# Fitting a minibinder to a NifU-like domain

How does a small protein cover hydrophobic side chains that lie among arginines, lysines and serines? Nonpolar surfaces favor burial, while charged and polar groups need either water or a partner. That is the problem posed by our target, a NIF system FeS cluster assembly NifU N-terminal domain-containing protein from Mesomycoplasma.

Here is the target: MYKDFSKRRDIILSSNKKFNEKKRICLTKNSQINENCDDRASLDLEIFEKKIEKIQFCASGCSLLIASCYLFEKILIKKTINQVKILLDKYEKMINFQEIIPELDSLNALVMVKNHPNRLVCVNIPVKLLKNQLGNYEKNQN

And here is the starting binder, 80 residues long: SDALYRGADPELRRLLRRFERRFDVIFYLFEEEGGETPEDFLEFLEDVIEQEYFRELSEEEQREIREMRDAVRRFLRENQ

This is the structural model for those sequences.
């Protein structure tokens, strides 16, 4: 399914449109910036009973940054923190090895991004934001 | 991306740069499909216009994409 360019195209295009349809106001002011272009993103994450209760990215810049942010919101909502960590590891493997991993669902639309090295920074910004927020959450639970 | 710009004259290159800043997703997908020439780009834009994505864009965005398609069409007719 995701090896089909037509399907990956449709997911990436739709993700960009759906992300931009909603006005987003993020309370978290820490952002990740790609200094080589105008990419900016931040993440508001609410965790309740060790599950993602709310997840919202605010982002502007590269279309693949936008697509990845939207797709992570879709897949991570209601996941446990452990499930999120596993999915992030799988995402890195999908990108690095260019192999479909079924558990990543529509995130697999990004499977070929390594062929465009300038886009790798963009699609990893959401991962950095998620890891930072999960790390902060775990420190505060002690 | 470099191949598309090399196949264009200076006027089309200016339009392409402006369009790429607005619609970089279209350029990414064009390149991922292996598109190289202005002819390839015209065909790609015509496919985009037929998709649900395009119908959900604002009137301004739809106009910008149609104008880009028309500019590529015009270039190709003039440079047979």
């Amino acid at each position: 399914m995701y090896k089909d360019f037509s399907k990956r195209r449709d997911i990436i295009l739709s993700s960009n449109k759906k992300f931009n349809e909603k006005k987003r106001i993020c309370l978290t002011k820490n952002s990740q910036i790609n200094e080589n272009c105008d990419d900016r993103a931040s993440l508001d994450l609410e965790i309740f009973e060790k599950k993602i209760e709310k997840i919202q990215f605010c982002a502007s810049g590269c279309s693949l940054l936008i697509a990845s942010c939207y797709l992570f919101e879709k897949i991570l909502i209601k996941k446990t923190i452990n499930q999120v960590k596993i999915l992030l590891d799988k995402y890195e493997k999908m990108i690095n090895f260019q192999e479909i991993i079924p558990e990543l669902d529509s995130l697999n639309a990004l499977v070929m991004v390594k062929n465009h090295p300038n886009r790798l920074v963009c699609v990893n910004i959401p991962v950095k934001l998620l890891k930072n927020q999960l790390g902060n959450y775990e420190k505060n639970q002690n | 991306s470099d191949a598309l710009y090399r196949g264009a004259d200076p006027e089309l290159r200016r339009l392409l740069r402006r369009f790429e800043r607005r619609f970089d997703v279209i350029f990414y997908l064009f390149e991922e499909e292996g598109g190289e020439t202005p002819e390839d780009f015209l065909e790609f834009l015509e496919d985009v216009i037929e998709q649900e994505y395009f119908r959900e864009l604002s009137e301004e965005e739809q106009r910008e994409i149609r104008e880009m398609r028309d500019a590529v069409r015009r270039f190709l007719r003039e440079n047979q």

Every structure and binding outcome that follows is computed, and none is measured. We compare each variant with the parent sequence, meaning the best design up to that point.

## Glu56Gly

We begin in binder helix 5 with Glu56Gly, and predicted affinity is essentially unchanged. The glutamate rests against target Lys17 and makes a backbone hydrogen bond to it, whereas glycine hardly reaches that residue. The contact appears dispensable, and we keep the parent sequence.

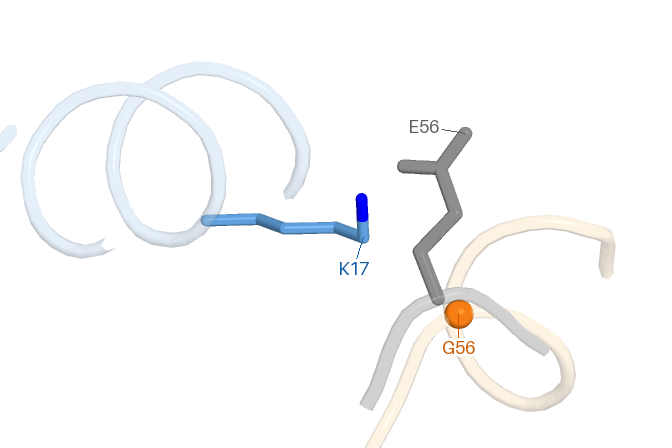
Glu56Gly beside target Lys17, with the old side chain in gray, the new residue in orange and the target in blue. Each close-up shows one of several predicted models, with close polar atoms joined by dashes; a bond that most other predictions lack is treated as absent in the text.

## Asp24Trp

Asp24Trp, in helix 3, lowers predicted affinity. The aspartate hydrogen-bonds to the backbone and side chain of target Ser63 and forms a salt bridge with target Arg119. With tryptophan, the binder cannot be placed reliably, perhaps because a bulky ring fits this polar spot poorly.

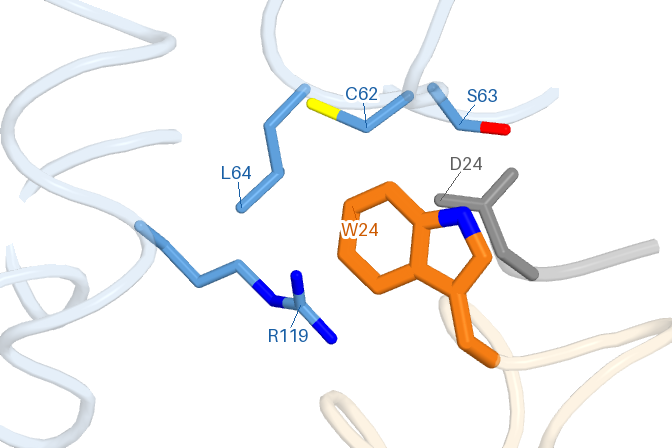
Asp24Trp with target Cys62, Ser63, Leu64 and Arg119.

## Asp24Asn

With Asp24Asn, predicted affinity is again lower, and the binding geometry is uncertain. Asparagine keeps aspartate's size and can still hydrogen-bond, which suggests that the negative charge facing target Arg119 matters in this parent sequence.

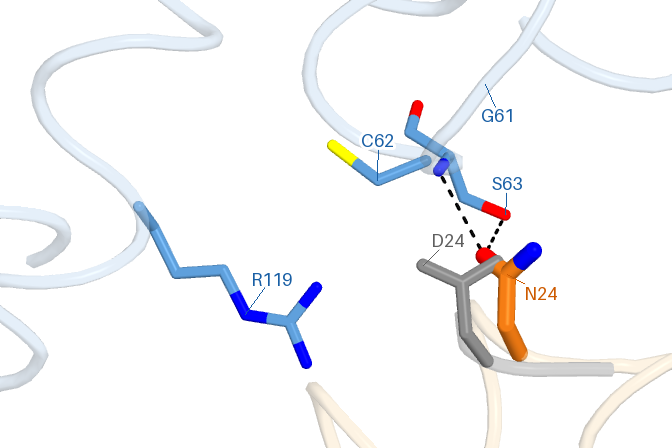
Asp24Asn near target Ser63 and Arg119.

## Glu31Asp

Further along helix 3, Glu31Asp gives lower predicted affinity. The glutamate only grazes target His116 and the variant has no dependable placement, so contacts do not explain the result. Aspartate's weaker preference for helices may contribute.

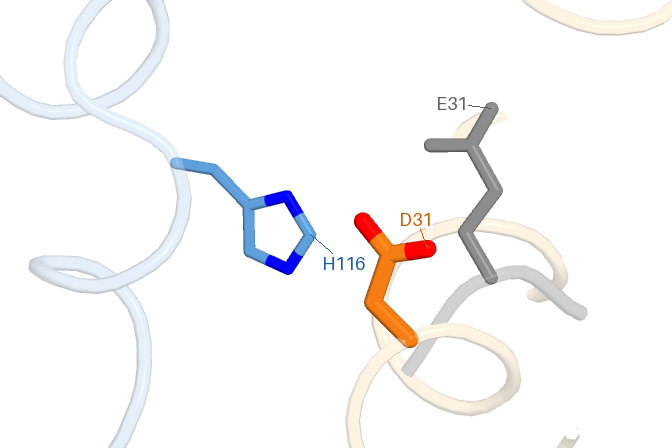
Glu31Asp beside target His116.

## Glu32Val

Next door, Glu32Val also lowers predicted affinity. The glutamate lies against target Phe5 and Met112 and pairs with target Arg8. Valine leaves the docking unresolved. Short, branched and uncharged, it probably cannot replace those interactions.

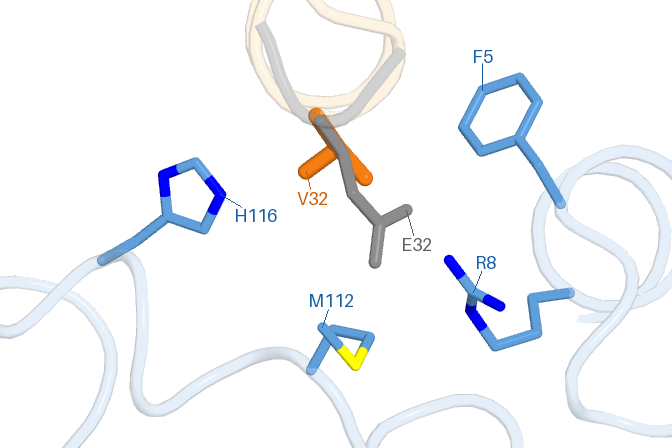
Glu32Val laid onto the parent pose, with target Phe5, Arg8, Met112 and His116.

## Asp24Gln

For Asp24Gln, predicted affinity is lower, and no clear binding mode emerges. Glutamine is polar, but longer than aspartate and neutral. All three replacements here remove the charge that pairs with target Arg119, a plausible common cause.

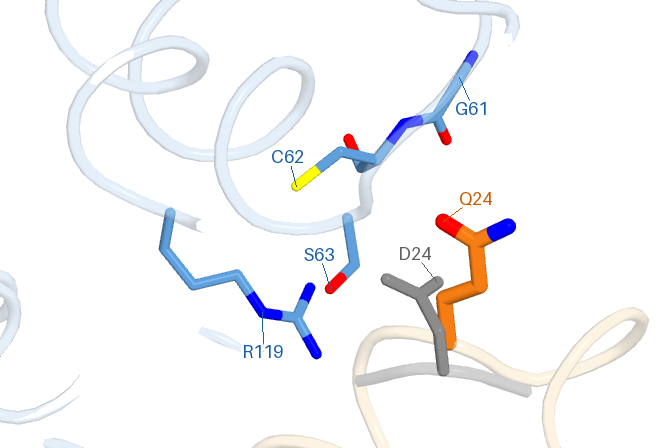
Asp24Gln laid onto the parent pose, near target Ser63 and Arg119.

## Phe44Met

In helix 4, Phe44Met raises predicted affinity. Both side chains lean on target Phe5, so the contact differences lie elsewhere. Binder Val25 gains packing with target Ile12 and Asn16 while losing its backbone hydrogen bond to target Ser63, and binder Tyr28 also reaches Ile12. Flexible methionine may let helix 3 settle more snugly. This variant becomes the parent sequence.

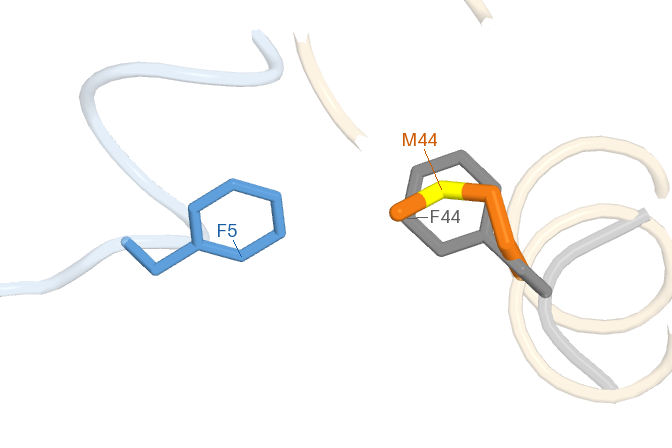
Phe44Met beside target Phe5.

## Gln51Gly

Gln51Gly, in a binder loop, brings predicted affinity down. The glutamine lies along target Arg9 and hydrogen-bonds to it. With glycine the complex is poorly defined, possibly because that side chain is gone and the loop is looser.

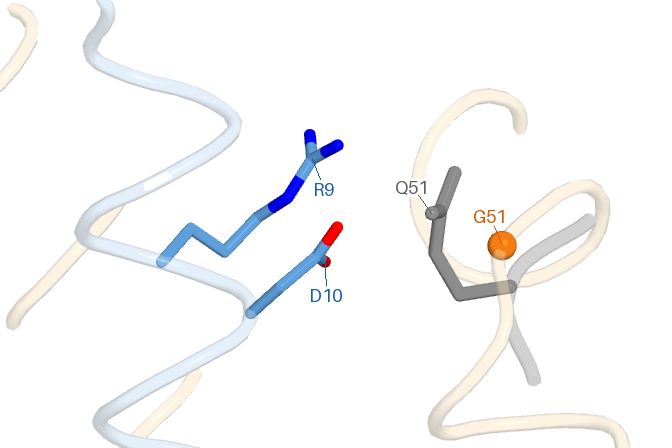
Gln51Gly with target Arg9 and Asp10.

## Tyr28Gln

Back in helix 3, Tyr28Gln makes predicted affinity much higher. Tyrosine contacts target Ile12, Leu64, His116 and Arg119. Glutamine instead hydrogen-bonds to the backbone of target Ser63, and the binder shifts.

Binder Leu29 now meets target Ile12, binder Glu32 makes a backbone hydrogen bond to target His116, and binder Glu33 forms a salt bridge with target Arg9. Meanwhile, binder Asp24 gives up its contacts with Ser63. The smaller side chain seems to allow a better fit across the interface. We carry this change forward alongside Met44.

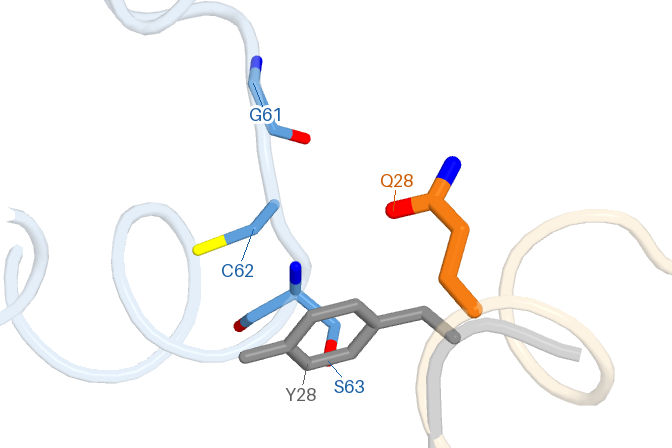
Tyr28Gln with the old binder laid onto the new pose, beside target Gly61, Cys62 and Ser63.

## Glu32Lys

With Glu32Lys, predicted affinity is far lower. In the shifted parent, the glutamate hydrogen-bonds to target Ser63 and sits against target Leu64 and Arg119, while keeping its backbone bond to His116. Lysine yields no trustworthy arrangement, plausibly because Arg119 repels it.

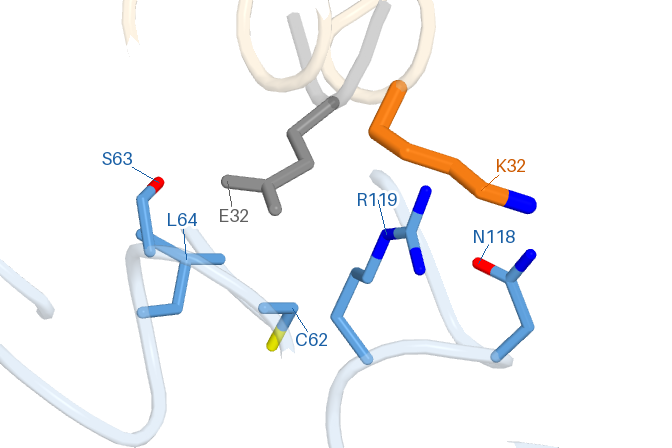
Glu32Lys laid onto the parent pose, near target Ser63, Leu64 and Arg119.

## Glu32Arg

Glu32Arg likewise lowers predicted affinity sharply and leaves the binder's position in doubt. Two differently shaped cations fare alike, which strengthens the inference that positive charge is unwelcome beside target Arg119.

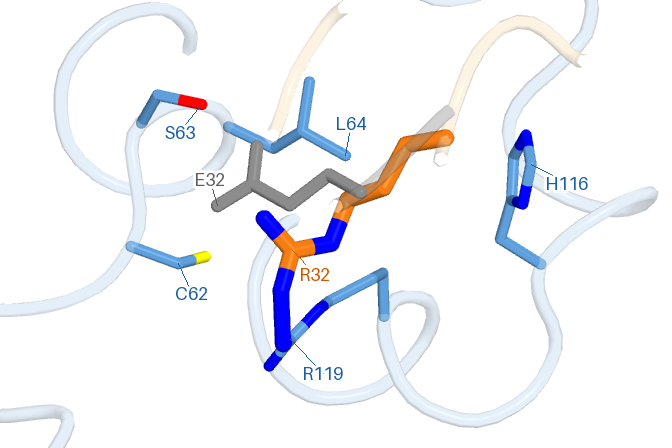
Glu32Arg with target Ser63, Leu64, His116 and Arg119.

## Tyr53Met

In helix 5, Tyr53Met gives much lower predicted affinity. Tyrosine covers target Leu13 and Lys17 and makes a backbone hydrogen bond to target Asp10. The methionine variant finds no convincing seat, suggesting that hydrophobicity alone cannot replace the broad ring.

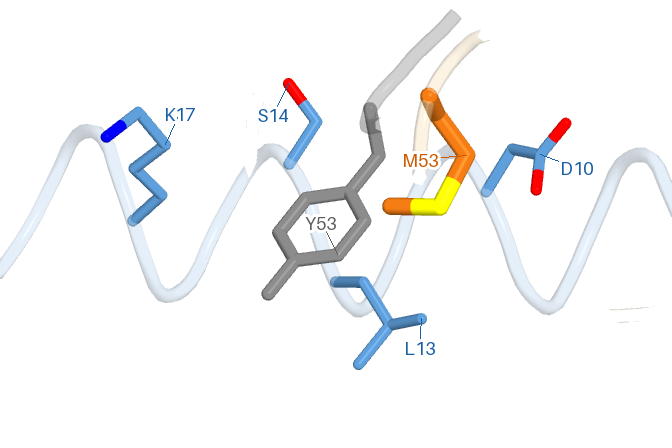
Tyr53Met with target Asp10, Leu13, Ser14 and Lys17.

## Tyr53Arg

For Tyr53Arg, predicted affinity is also far lower, and the pose is unreliable. Arginine would bring positive charge toward target Lys17. Because neutral methionine suffers too, loss of the aromatic ring is the simpler interpretation.

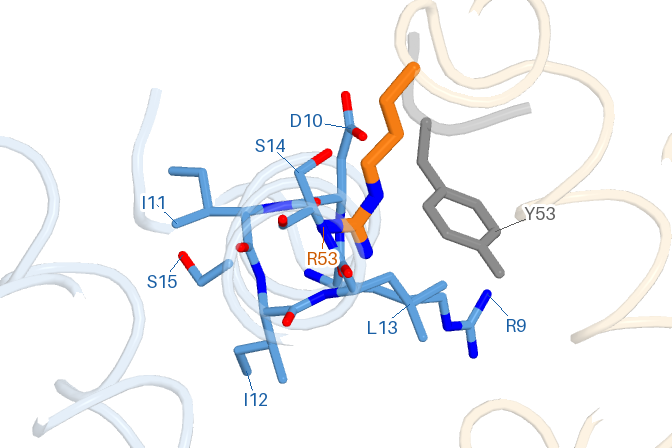
Tyr53Arg laid onto the parent pose, along target Arg9 through Ser15.

## Leu57Glu

The loop change Leu57Glu lowers predicted affinity greatly. Leucine rests on target Lys17, and glutamate keeps that contact while adding a salt bridge to it. The contacts alone therefore do not explain the drop. Perhaps an exposed ion pair is poor compensation for leucine's nonpolar bulk.

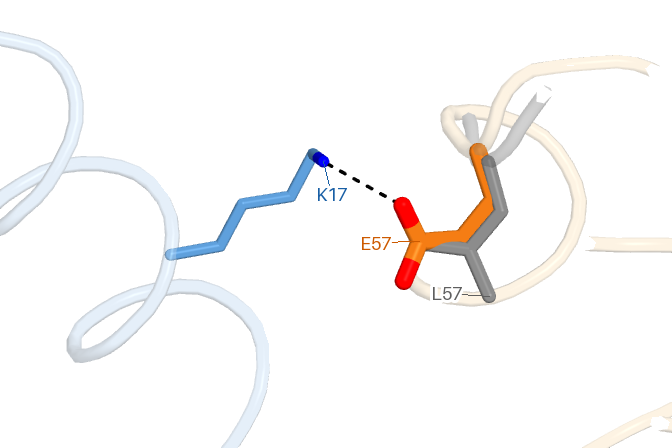
Leu57Glu beside target Lys17.

## Glu32Leu

With Glu32Leu, in helix 3, predicted affinity is higher. Leucine loses glutamate's hydrogen bond to target Ser63, keeps the backbone bond to target His116, and nestles against His116 as well as target Leu64 and Arg119. Binder Gln28 picks up a hydrogen bond to the Ser63 side chain.

The work seems better divided, with glutamine serving the serine and leucine covering nonpolar surface. Recall that valine lowers predicted affinity here, but it is shorter, less suited to helices, and tested before the shift. Leu32 joins the parent sequence.

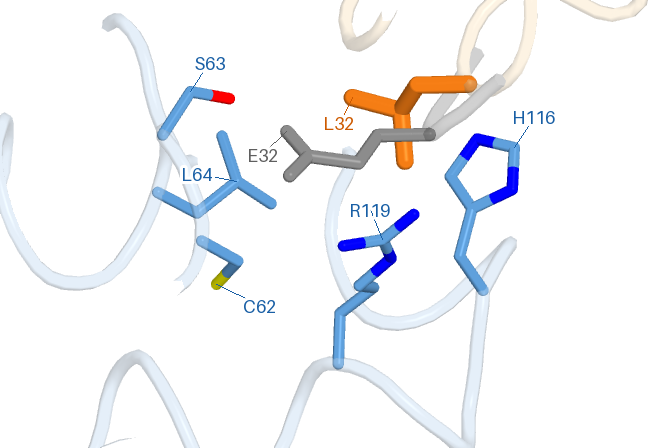
Glu32Leu with target Ser63, Leu64, His116 and Arg119.

## Leu32Asn

Leu32Asn lowers predicted affinity. Asparagine retains the backbone bond to target His116 and adds a hydrogen bond to target Arg119, while binder Val48 gains contact with target Leu13. However, leucine's packing against target Leu64, His116 and Arg119 disappears, and it is apparently worth more than these gains.

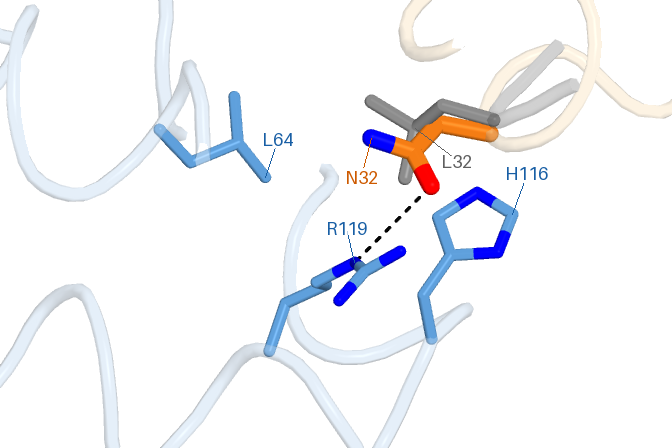
Leu32Asn with target Leu64, His116 and Arg119.

## Tyr28Gln, Glu32Leu and Phe44Met together

The best design combines these three changes, and its predicted affinity is far higher than that of the starting binder. Its interface is modelled with confidence.

Here is its sequence: SDALYRGADPELRRLLRRFERRFDVIFQLFELEGGETPEDFLEMLEDVIEQEYFRELSEEEQREIREMRDAVRRFLRENQ

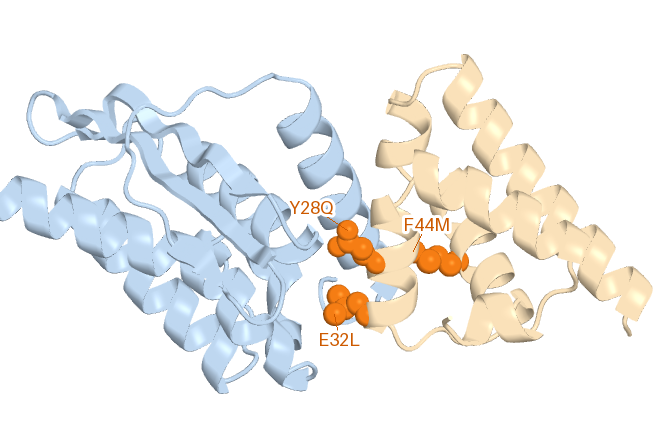
The whole final complex, with the target in pale blue, the binder in pale orange and the side chains that differ from the start as orange spheres.

So what does this target want? On binder helix 3, the predictions favor glutamine at 28 to hydrogen-bond with target Ser63, and leucine at 32 against target Leu64, His116 and Arg119. They prefer methionine to phenylalanine at 44, where it ends up against target Arg9. They also favor keeping polar Gln51 by target Ser6 and Asp10, aromatic Tyr53 over target Leu13 and Lys17, and nonpolar Leu57 on that same lysine.

Other binder positions support the modelled interface, though no variant tests them. Hydrophobic Val25 and Leu29 cover target Leu13, and acidic Glu33 and Asp47 pair with target Arg9. Binder Asp24 is preferred before the shift, but lies outside the final interface.

The predictions argue against a cation or a short side chain at binder position 32, aspartate at 31, glycine at 51, and losing the ring at 53. At 32 and 57, they also disfavor trading leucine for a polar side chain, even when it brings a new hydrogen bond or salt bridge.